# Mutating a nanobody against a putative pyridoxamine 5'-phosphate oxidase domain

The target is a putative pyridoxamine 5'-phosphate oxidase domain-containing protein from a marine sediment metagenome.

Target sequence: METSDYKEKDIVFALIEEFEHSKEKPNRPALIILKKEENNFLVCGFSHNEWKKAKNIKISNDSLKWGKLFAGASFINISKPKNIPINNIDYKIGEIEQEVYDIILIELSKPKKLRKNLTVIVKHITD

Starting nanobody, numbered sequentially from its first residue: QVQLVESGGGLVQAGGSLRLSCAASGRVVEYLSMGWFRQAPGKEREFVAAINYDGDRTYYADSVKGRFTISRDNAKNTVYLQMNSLKPEDTAVYYCAAALYFDEDDITEDDADYWGQGTQVTVSS

The predicted pose of the binder on its target:
Amino acid sequence: METSDYKEKDIVFALIEEFEHSKEKPNRPALIILKKEENNFLVCGFSHNEWKKAKNIKISNDSLKWGKLFAGASFINISKPKNIPINNIDYKIGEIEQEVYDIILIELSKPKKLRKNLTVIVKHITD
Amino acid sequence: QVQLVESGGGLVQAGGSLRLSCAASGRVVEYLSMGWFRQAPGKEREFVAAINYDGDRTYYADSVKGRFTISRDNAKNTVYLQMNSLKPEDTAVYYCAAALYFDEDDITEDDADYWGQGTQVTVSS
């Protein structure tokens, strides 16, 4: 049992609470952006559709080093990263390629004004 | 497992200079903006200076503009704070901080994702 081995670039199945009363929301795929102290993580959620009024990163399964996204979960909302504790994480479902992660970090480092209302399409990075 | 290690603090007379350094380690640090906060005894921690990840934007608290200069050496993942014309009111513990993004309109400690342990700067009369 590998209870503490989550890292940046991991795609995990996790509870991401946008509001404290989202108590029947199912877990969803999330990308670990940063591993923080005390087993906390900054994550961005995946969704089937584009997030309105947000900067989206569109990826496909070709952008994964391993694993497979569930059908339809191909947009990452990078306008609203969330901090979650390790207890909200169920399990790993994949890992994105380093090149894709680097692009996402660069987009996240831009001013918030430049991160809104845009979809960046990240094509698969092949070998 | 980002780690930030400050150095360069100490005792200096008013009007003197000090240079603080913050060495960052970890793979993601090259994408992080970095900055300095300070906390005087009995006060809240306050913003001092920040520099974005590629070094092309710098920000300063009004109380230090013209006296302090922030810079970074991305080859060494190290951020520097050159503090000139030091005053007794600059006495504080100085903390290095790192974040994906510091909000230029209102930089606060809540923006930081990582912290160093702090280094004491004492400015005597």

All structures and binding effects described here are computed predictions; none has been measured.

## Y31I, R57N, Y101L and Y114F

What happens when three binder tyrosines lose their hydroxyls or rings, Y31I in CDR1 and Y101L and Y114F in CDR3, while R57N shortens a CDR2 side chain?

Result: this mutant is less likely to bind, by the model, so the starting design remains the working design. There, Y31 hydrogen-bonds to target D102 and packs against D102, L105 and I106. Y101 lies on target K110, P111 and K112, and Y114 packs on L34 and hydrogen-bonds to the backbone of K35. R57 only grazes P111. The model gives no dependable placement for the four replacements, so the blame can't be divided among them.

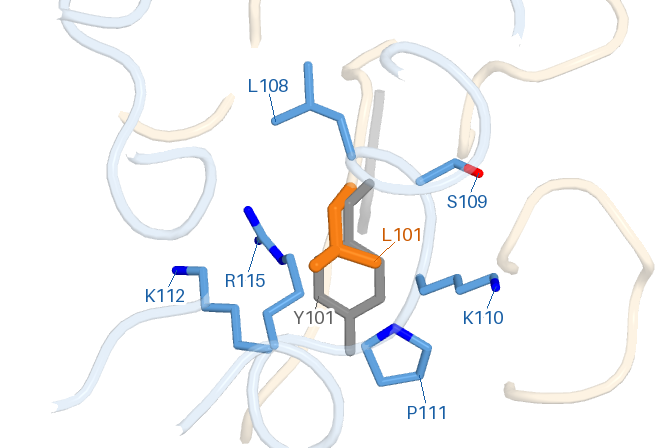
Y101L near target residues L108, S109, K110, P111, K112 and R115, with the old side chain in gray, the new one in orange and the target in blue. In every panel, a dashed line is a polar contact in that particular model; the text counts only contacts that most of the models share.

## V28T, Y31F and Y53R

Can the binder take a more polar side chain at V28T in CDR1, lose a hydroxyl at Y31F in the same loop, and swap an aromatic for a positive charge at Y53R in CDR2?

Result: this mutant is a better predicted binder, and it becomes the working design. T28 keeps V28's packing on target L34 and L105 and adds target Y101. F31 gives up the hydrogen bond to D102 but still packs on D102, L105 and I106. R53 touches I106 and S109 only lightly, where Y53 had packed on S109. The three mutations arrive together, so none can claim the gain.

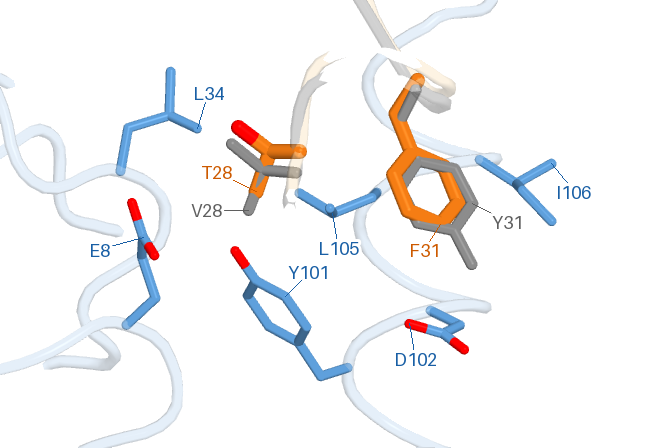
V28T and Y31F beside target residues E8, L34, Y101, D102, L105 and I106.

## Y114E

Y114 sits late in CDR3, near two target lysines. Would an acid, Y114E, serve there?

Result: computed binding goes down sharply, and the working design is kept. Y114 packs on target L34 and K36 and hydrogen-bonds to the backbone of K35. The model can't place E114 with confidence. A likely reason is that glutamate has no aromatic ring to cover L34, whatever its charge might offer the lysines.

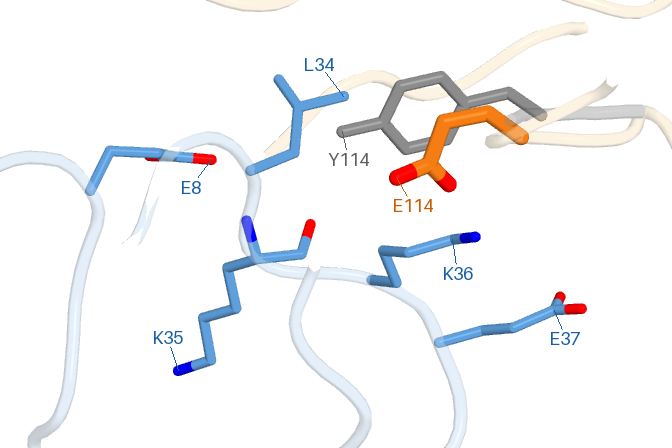
Y114E near target residues E8, L34, K35, K36 and E37.

## R53Y, D103S and D113W

What if R53Y restores the CDR2 tyrosine, while D103S and D113W remove two acids from CDR3?

Result: this is a far poorer predicted binder, and nothing carries forward. In the working design, D113 forms a salt bridge with target K36 and packs on L34, D103 brushes K113, and R53 lightly touches I106 and S109. None of the new side chains has a trustworthy position. Losing the negative charge opposite K36 probably hurts, but the trial doesn't separate the three mutations.

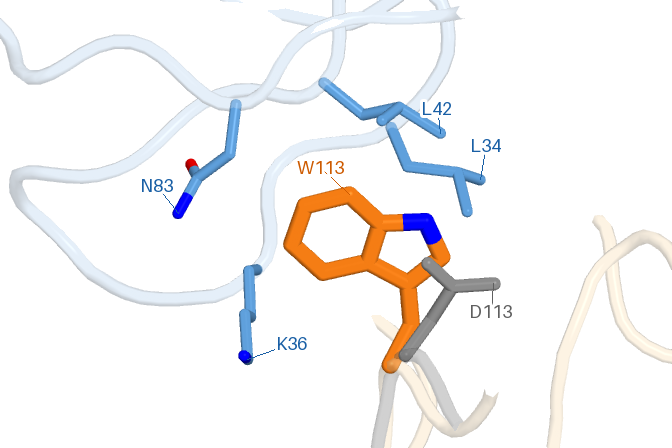
D113W near target residues L34, K36, L42 and N83.

## Y114P

Can a compact, rigid proline replace the CDR3 tyrosine, as Y114P?

Result: no, by the model; this mutant is much less likely to bind, and Y114 stays. The tyrosine's packing on target L34 and K36 and its hydrogen bond to the K35 backbone have no reliable counterpart in the mutant. Proline's side chain is small and cannot hydrogen-bond, which may be reason enough.

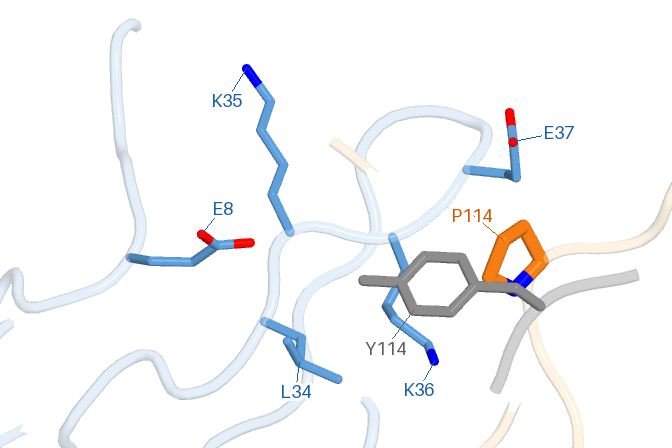
Y114P near target residues E8, L34, K35, K36 and E37.

## R53W

R53 in CDR2 makes only light contact with the target. Does a large aromatic, R53W, do more?

Result: computed binding drops a long way, and R53 is retained. Locally the new contacts look stronger: W53 packs on target S109 and hydrogen-bonds to its backbone, where R53 only skimmed I106 and S109. Elsewhere, binder D105 loses its salt bridge with target K113. That loss may contribute, but the contacts don't fully explain so large a fall.

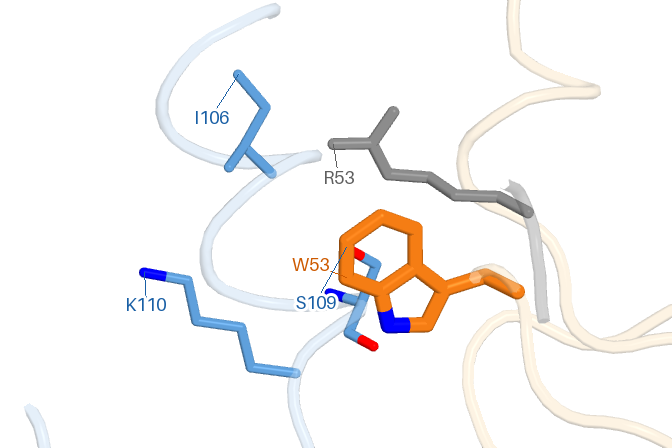
R53W near target residues I106, S109 and K110.

## F31L, D103R, D105E and Y114F

How does the interface respond to F31L in CDR1 together with D103R, D105E and Y114F in CDR3?

Result: the mutant is far less likely to bind, by the model, and the working design is unchanged. L31 holds on to target L105 but not D102 or I106. R103 finds no steady partner, and E105 only grazes K113, where D105 had a salt bridge. F114 still packs on L34 but loses K36 and the hydrogen bond to the K35 backbone. T28 also loses its packing, though L100 gains L105. Leucine's smaller, non-aromatic side chain may cover less of the target than phenylalanine, but the losses are shared across the set.

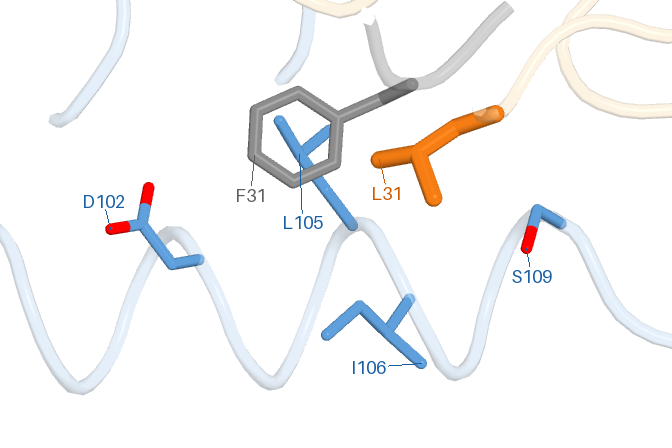
F31L near target residues D102, L105, I106 and S109.

## Y114H

Histidine is also a ring, but smaller and more polar. Is Y114H an acceptable stand-in in CDR3?

Result: it is a far poorer predicted binder, and Y114 is kept. H114 merely skims target L34, K35, K36 and E37, without the tyrosine's packing or its hydrogen bond to the K35 backbone. Binder R27 gains a salt bridge with target D102, evidently not enough to compensate. The smaller, more polar ring probably suits L34 less well.

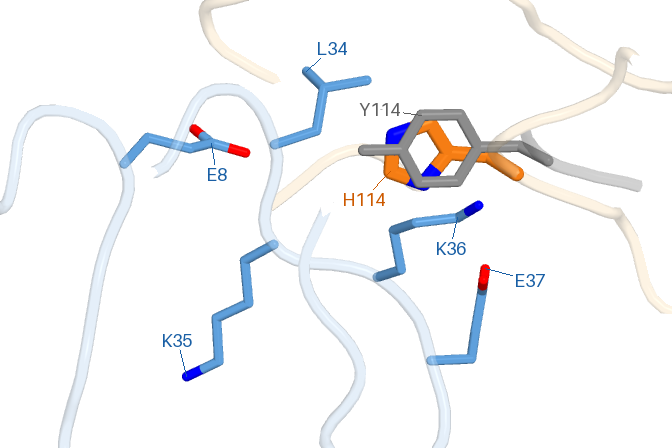
Y114H near target residues E8, L34, K35, K36 and E37.

## R53N

Does CDR2 need the long, charged arginine, or will the short, neutral R53N do?

Result: computed binding is about the same, so the working design keeps R53. The arginine lightly touches target I106 and S109; N53 lightly touches S109 alone. With so little contact at stake, a small effect is unsurprising.

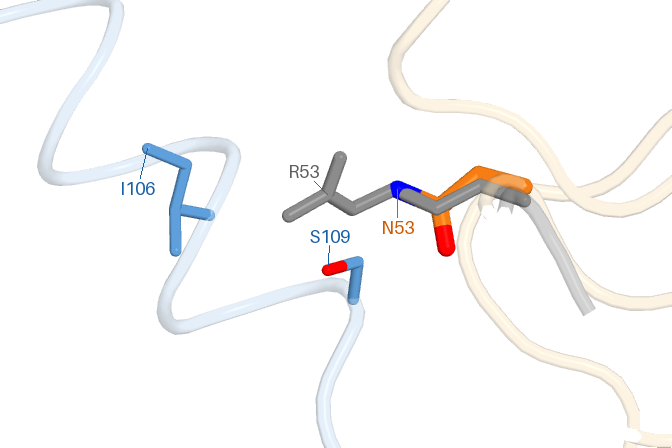
R53N near target residues I106 and S109.

## T28D

T28 sits in CDR1 against target L34, Y101 and L105. Can it become an acid, T28D?

Result: this mutant is much less likely to bind, by the model, and T28 remains. The threonine packs on all three target residues, while the aspartate has no well-defined pose. A full negative charge is probably a poor match for the greasy L34 and L105.

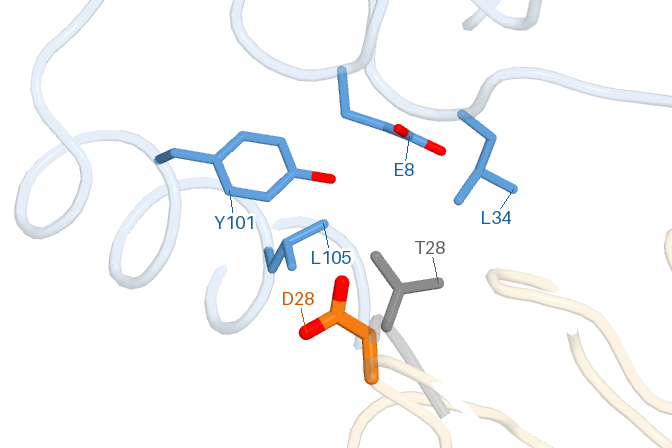
T28D near target residues E8, L34, Y101 and L105.

## R27S, F31M and Y114L

What do R27S and F31M in CDR1 do when combined with Y114L in CDR3?

Result: computed binding goes down by a wide margin, and none of the three is adopted. M31 keeps F31's packing on target D102, L105 and I106. S27 grazes E8, where R27 had no lasting contact. L114 packs on K36 but loses L34 and the hydrogen bond to the K35 backbone. Binder L100 gains I33 and L42, while T28 loses L34 and binder Y101 loses K112. The change at 114 is the clearest local loss, since leucine cannot make a side-chain hydrogen bond, but the trial doesn't isolate it.

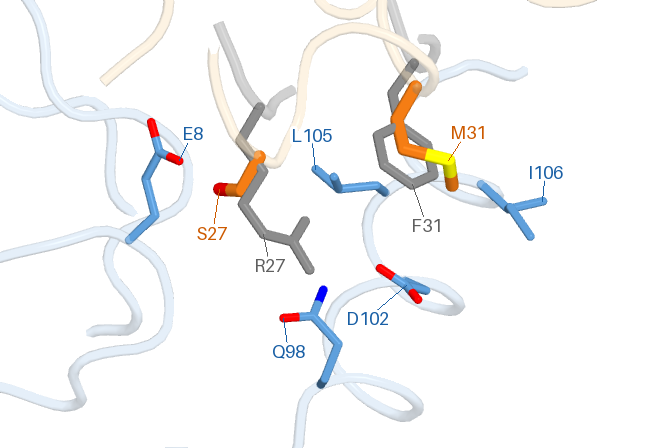
R27S and F31M near target residues E8, Q98, D102, L105 and I106.

## T28N

If not an acid, would a neutral amide, T28N, suit this CDR1 position?

Result: it is a poorer predicted binder, so T28 stays. N28 hydrogen-bonds to target Y101 and still packs on L105, but no longer on L34. Binder L100 picks up L105. Asparagine is more polar than threonine and may sit less comfortably by L34, at a cost the new hydrogen bond doesn't appear to cover.

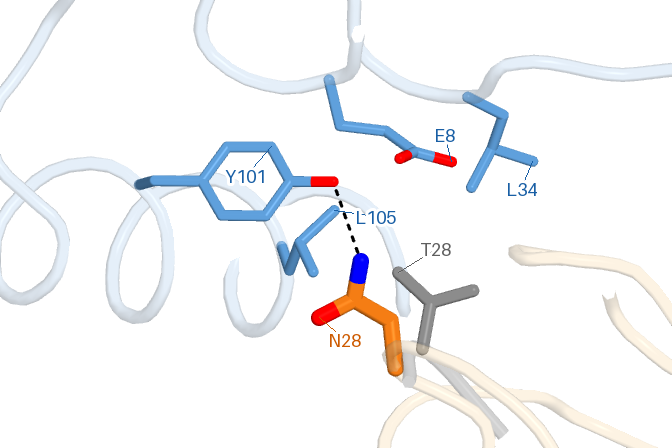
T28N near target residues E8, L34, Y101 and L105.

## F31H, D103E and Y114R

Can F31H in CDR1, with D103E and Y114R in CDR3, trade greasy contact for polar contact?

Result: the mutant is less likely to bind, by the model, and the working design holds. Several contacts look favorable: H31 keeps F31's packing and hydrogen-bonds to target D102, E103 forms a salt bridge with K112, and R114 keeps the hydrogen bond to the K35 backbone. R27 gains Q98 and D102, and T28 hydrogen-bonds to E8. Against that, position 114 loses its packing on L34 and K36, T28 loses L34, binder Y101 loses K112, and binder D105 loses K113. The lost packing may outweigh the polar gains, but no single mutation can be blamed.

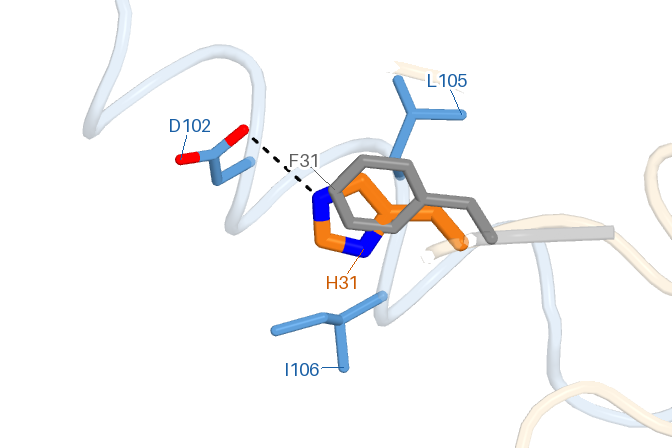
F31H near target residues D102, L105 and I106.

## F31R, D113T and Y114T

What if F31R puts a positive charge in CDR1 while D113T and Y114T place two small polar residues in CDR3?

Result: this is a far poorer predicted binder, and all three are dropped. The working design has F31 on target D102, L105 and I106, D113 paired with K36, and Y114 on L34, K36 and the K35 backbone. The model settles on no firm placement for the replacements. Threonine has neither aspartate's charge nor tyrosine's ring, a plausible part of the loss.

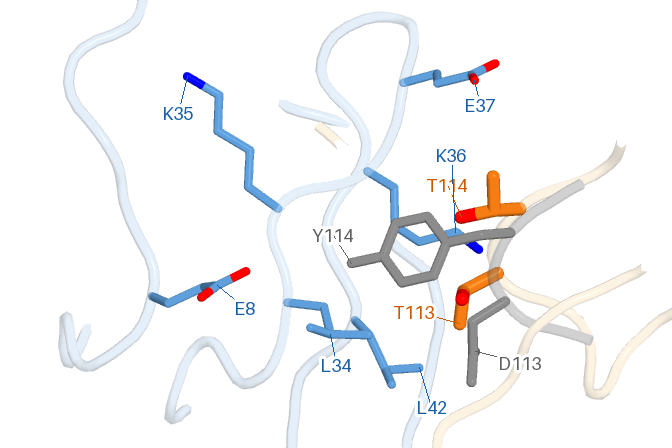
D113T and Y114T near target residues E8, L34, K35, K36, E37 and L42.

## T28N, F31H, L100F and Y101L

How do two CDR1 mutations, T28N and F31H, combine with L100F and Y101L in CDR3?

Result: computed binding falls steeply, and the working design is untouched. L100 had packed on target L34 and L108, and binder Y101 on K110, P111 and K112. None of the four new side chains is placed confidently. T28N alone was already predicted to be harmful; what the others add can't be told apart.

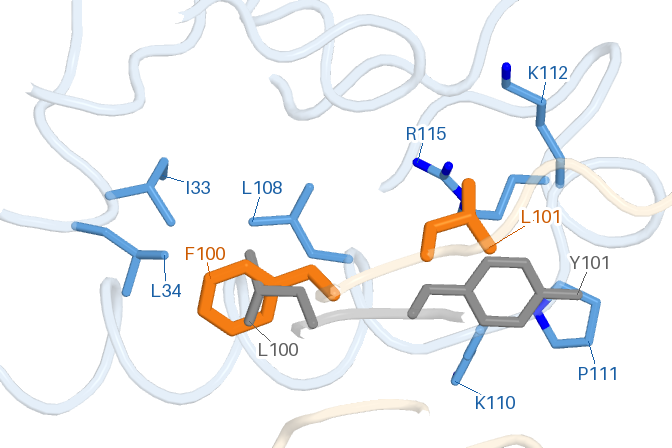
L100F and Y101L near target residues I33, L34, L108, K110, P111, K112 and R115.

## Y101V

Binder Y101 lies in CDR3 over target K110, P111 and K112. What does a small, branched side chain do there, as Y101V?

Result: this mutant is more likely to bind, by the model, and becomes the working design. V101 packs on K112 alone, a smaller footprint than the tyrosine's. Its neighbors gain: L100 now reaches target I33 and L42, and D103 packs on K112. Perhaps the smaller side chain lets the rest of the loop settle better.

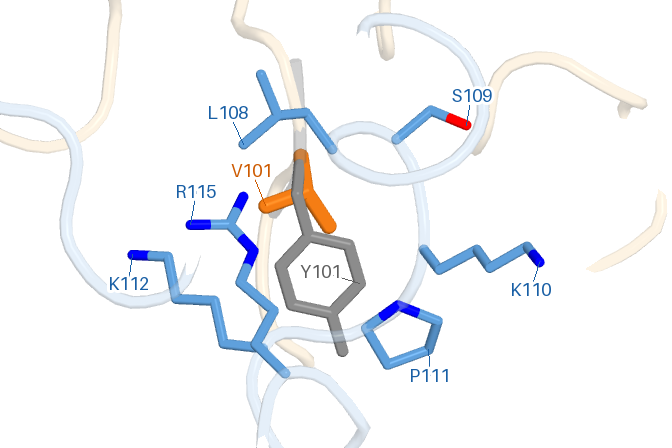
Y101V near target residues L108, S109, K110, P111, K112 and R115.

## M34R, R57S, A112V and D113E

What follows from M34R in CDR1, R57S in CDR2, and A112V and D113E in CDR3?

Result: computed binding goes up, and the working design takes on all four mutations. E113 keeps D113's salt bridge with target K36 and its packing on L34 and K36. R34, S57 and V112 make no steady target contact. Elsewhere, R27 packs on Q98, R53 packs on I106, and T28 exchanges its packing for a hydrogen bond to E8. The contacts don't show which mutation matters most.

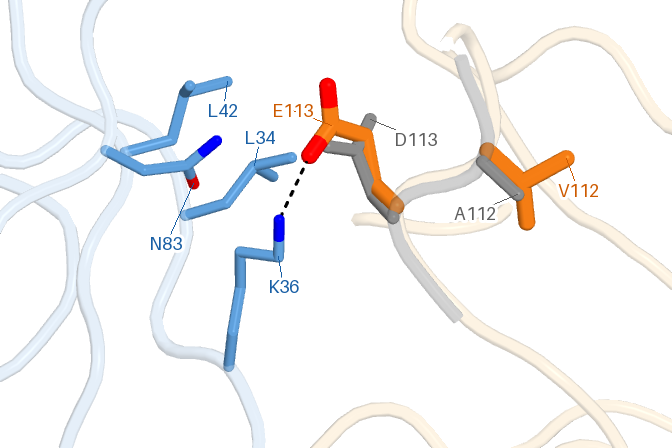
A112V and D113E near target residues L34, K36, L42 and N83.

## R53W, L100I and E113D

Can R53W in CDR2 work in this newer background, alongside L100I and E113D in CDR3?

Result: the mutant is a far poorer predicted binder, and the working design stands. W53 keeps R53's packing on target I106 and S109 and its hydrogen bond to S109, and D113 keeps all of E113's contacts. I100 still packs on L42 and L108 but loses L34 and P81. R27 loses Q98 and D111 loses its salt bridge with K112, while E104 gains one with K113. Isoleucine's different shape may fit the pocket less well, but the trial doesn't isolate it.

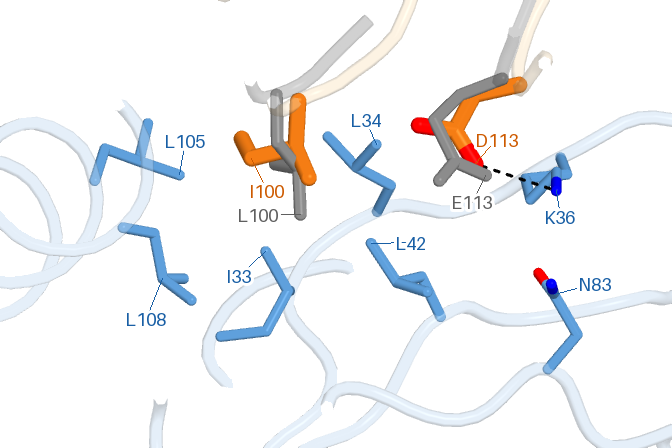
L100I and E113D near target residues I33, L34, K36, L42, N83, L105 and L108.

## The final design

The best design is the one carrying V28T, Y31F, Y53R, Y101V, M34R, R57S, A112V and D113E. It is a far better predicted binder than the start.

Final sequence: QVQLVESGGGLVQAGGSLRLSCAASGRTVEFLSRGWFRQAPGKEREFVAAINRDGDSTYYADSVKGRFTISRDNAKNTVYLQMNSLKPEDTAVYYCAAALVFDEDDITEDDVEYWGQGTQVTVSS

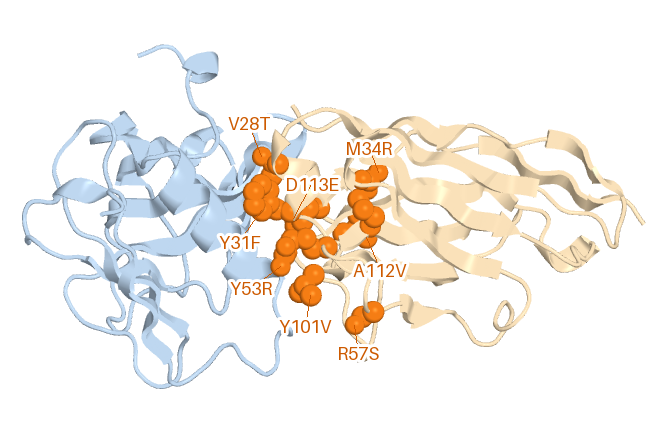
The whole final complex, with the target in pale blue, the binder in pale orange and the side chains that differ from the start as orange spheres.

## What this target wants from a binder

The predictions favor a tyrosine at 114 above all. It combines packing on target L34 and K36 with a hydrogen bond to the K35 backbone. Glutamate, proline and histidine each fail there alone, and every other replacement tried sits in a losing set. Keeping only the hydrogen bond, as arginine does, or only some packing, as phenylalanine and leucine do, goes with a loss.

Beside it, an acid at 113 suits K36. Aspartate and glutamate both make the salt bridge, while the sets with tryptophan or threonine lose. Leucine at 100 fits the greasy patch around L34, L42, P81 and L108; phenylalanine and isoleucine appear only in losing sets. At 101, valine is favored over tyrosine, so a wide footprint on the target's lysines isn't needed.

In CDR1, phenylalanine at 31 covers D102, L105 and I106, though its alternatives were never tested alone. Threonine at 28 is preferred to asparagine and, more strongly, to aspartate. In CDR2, position 53 tolerates arginine or asparagine, but tryptophan is best avoided even though its contacts look sound.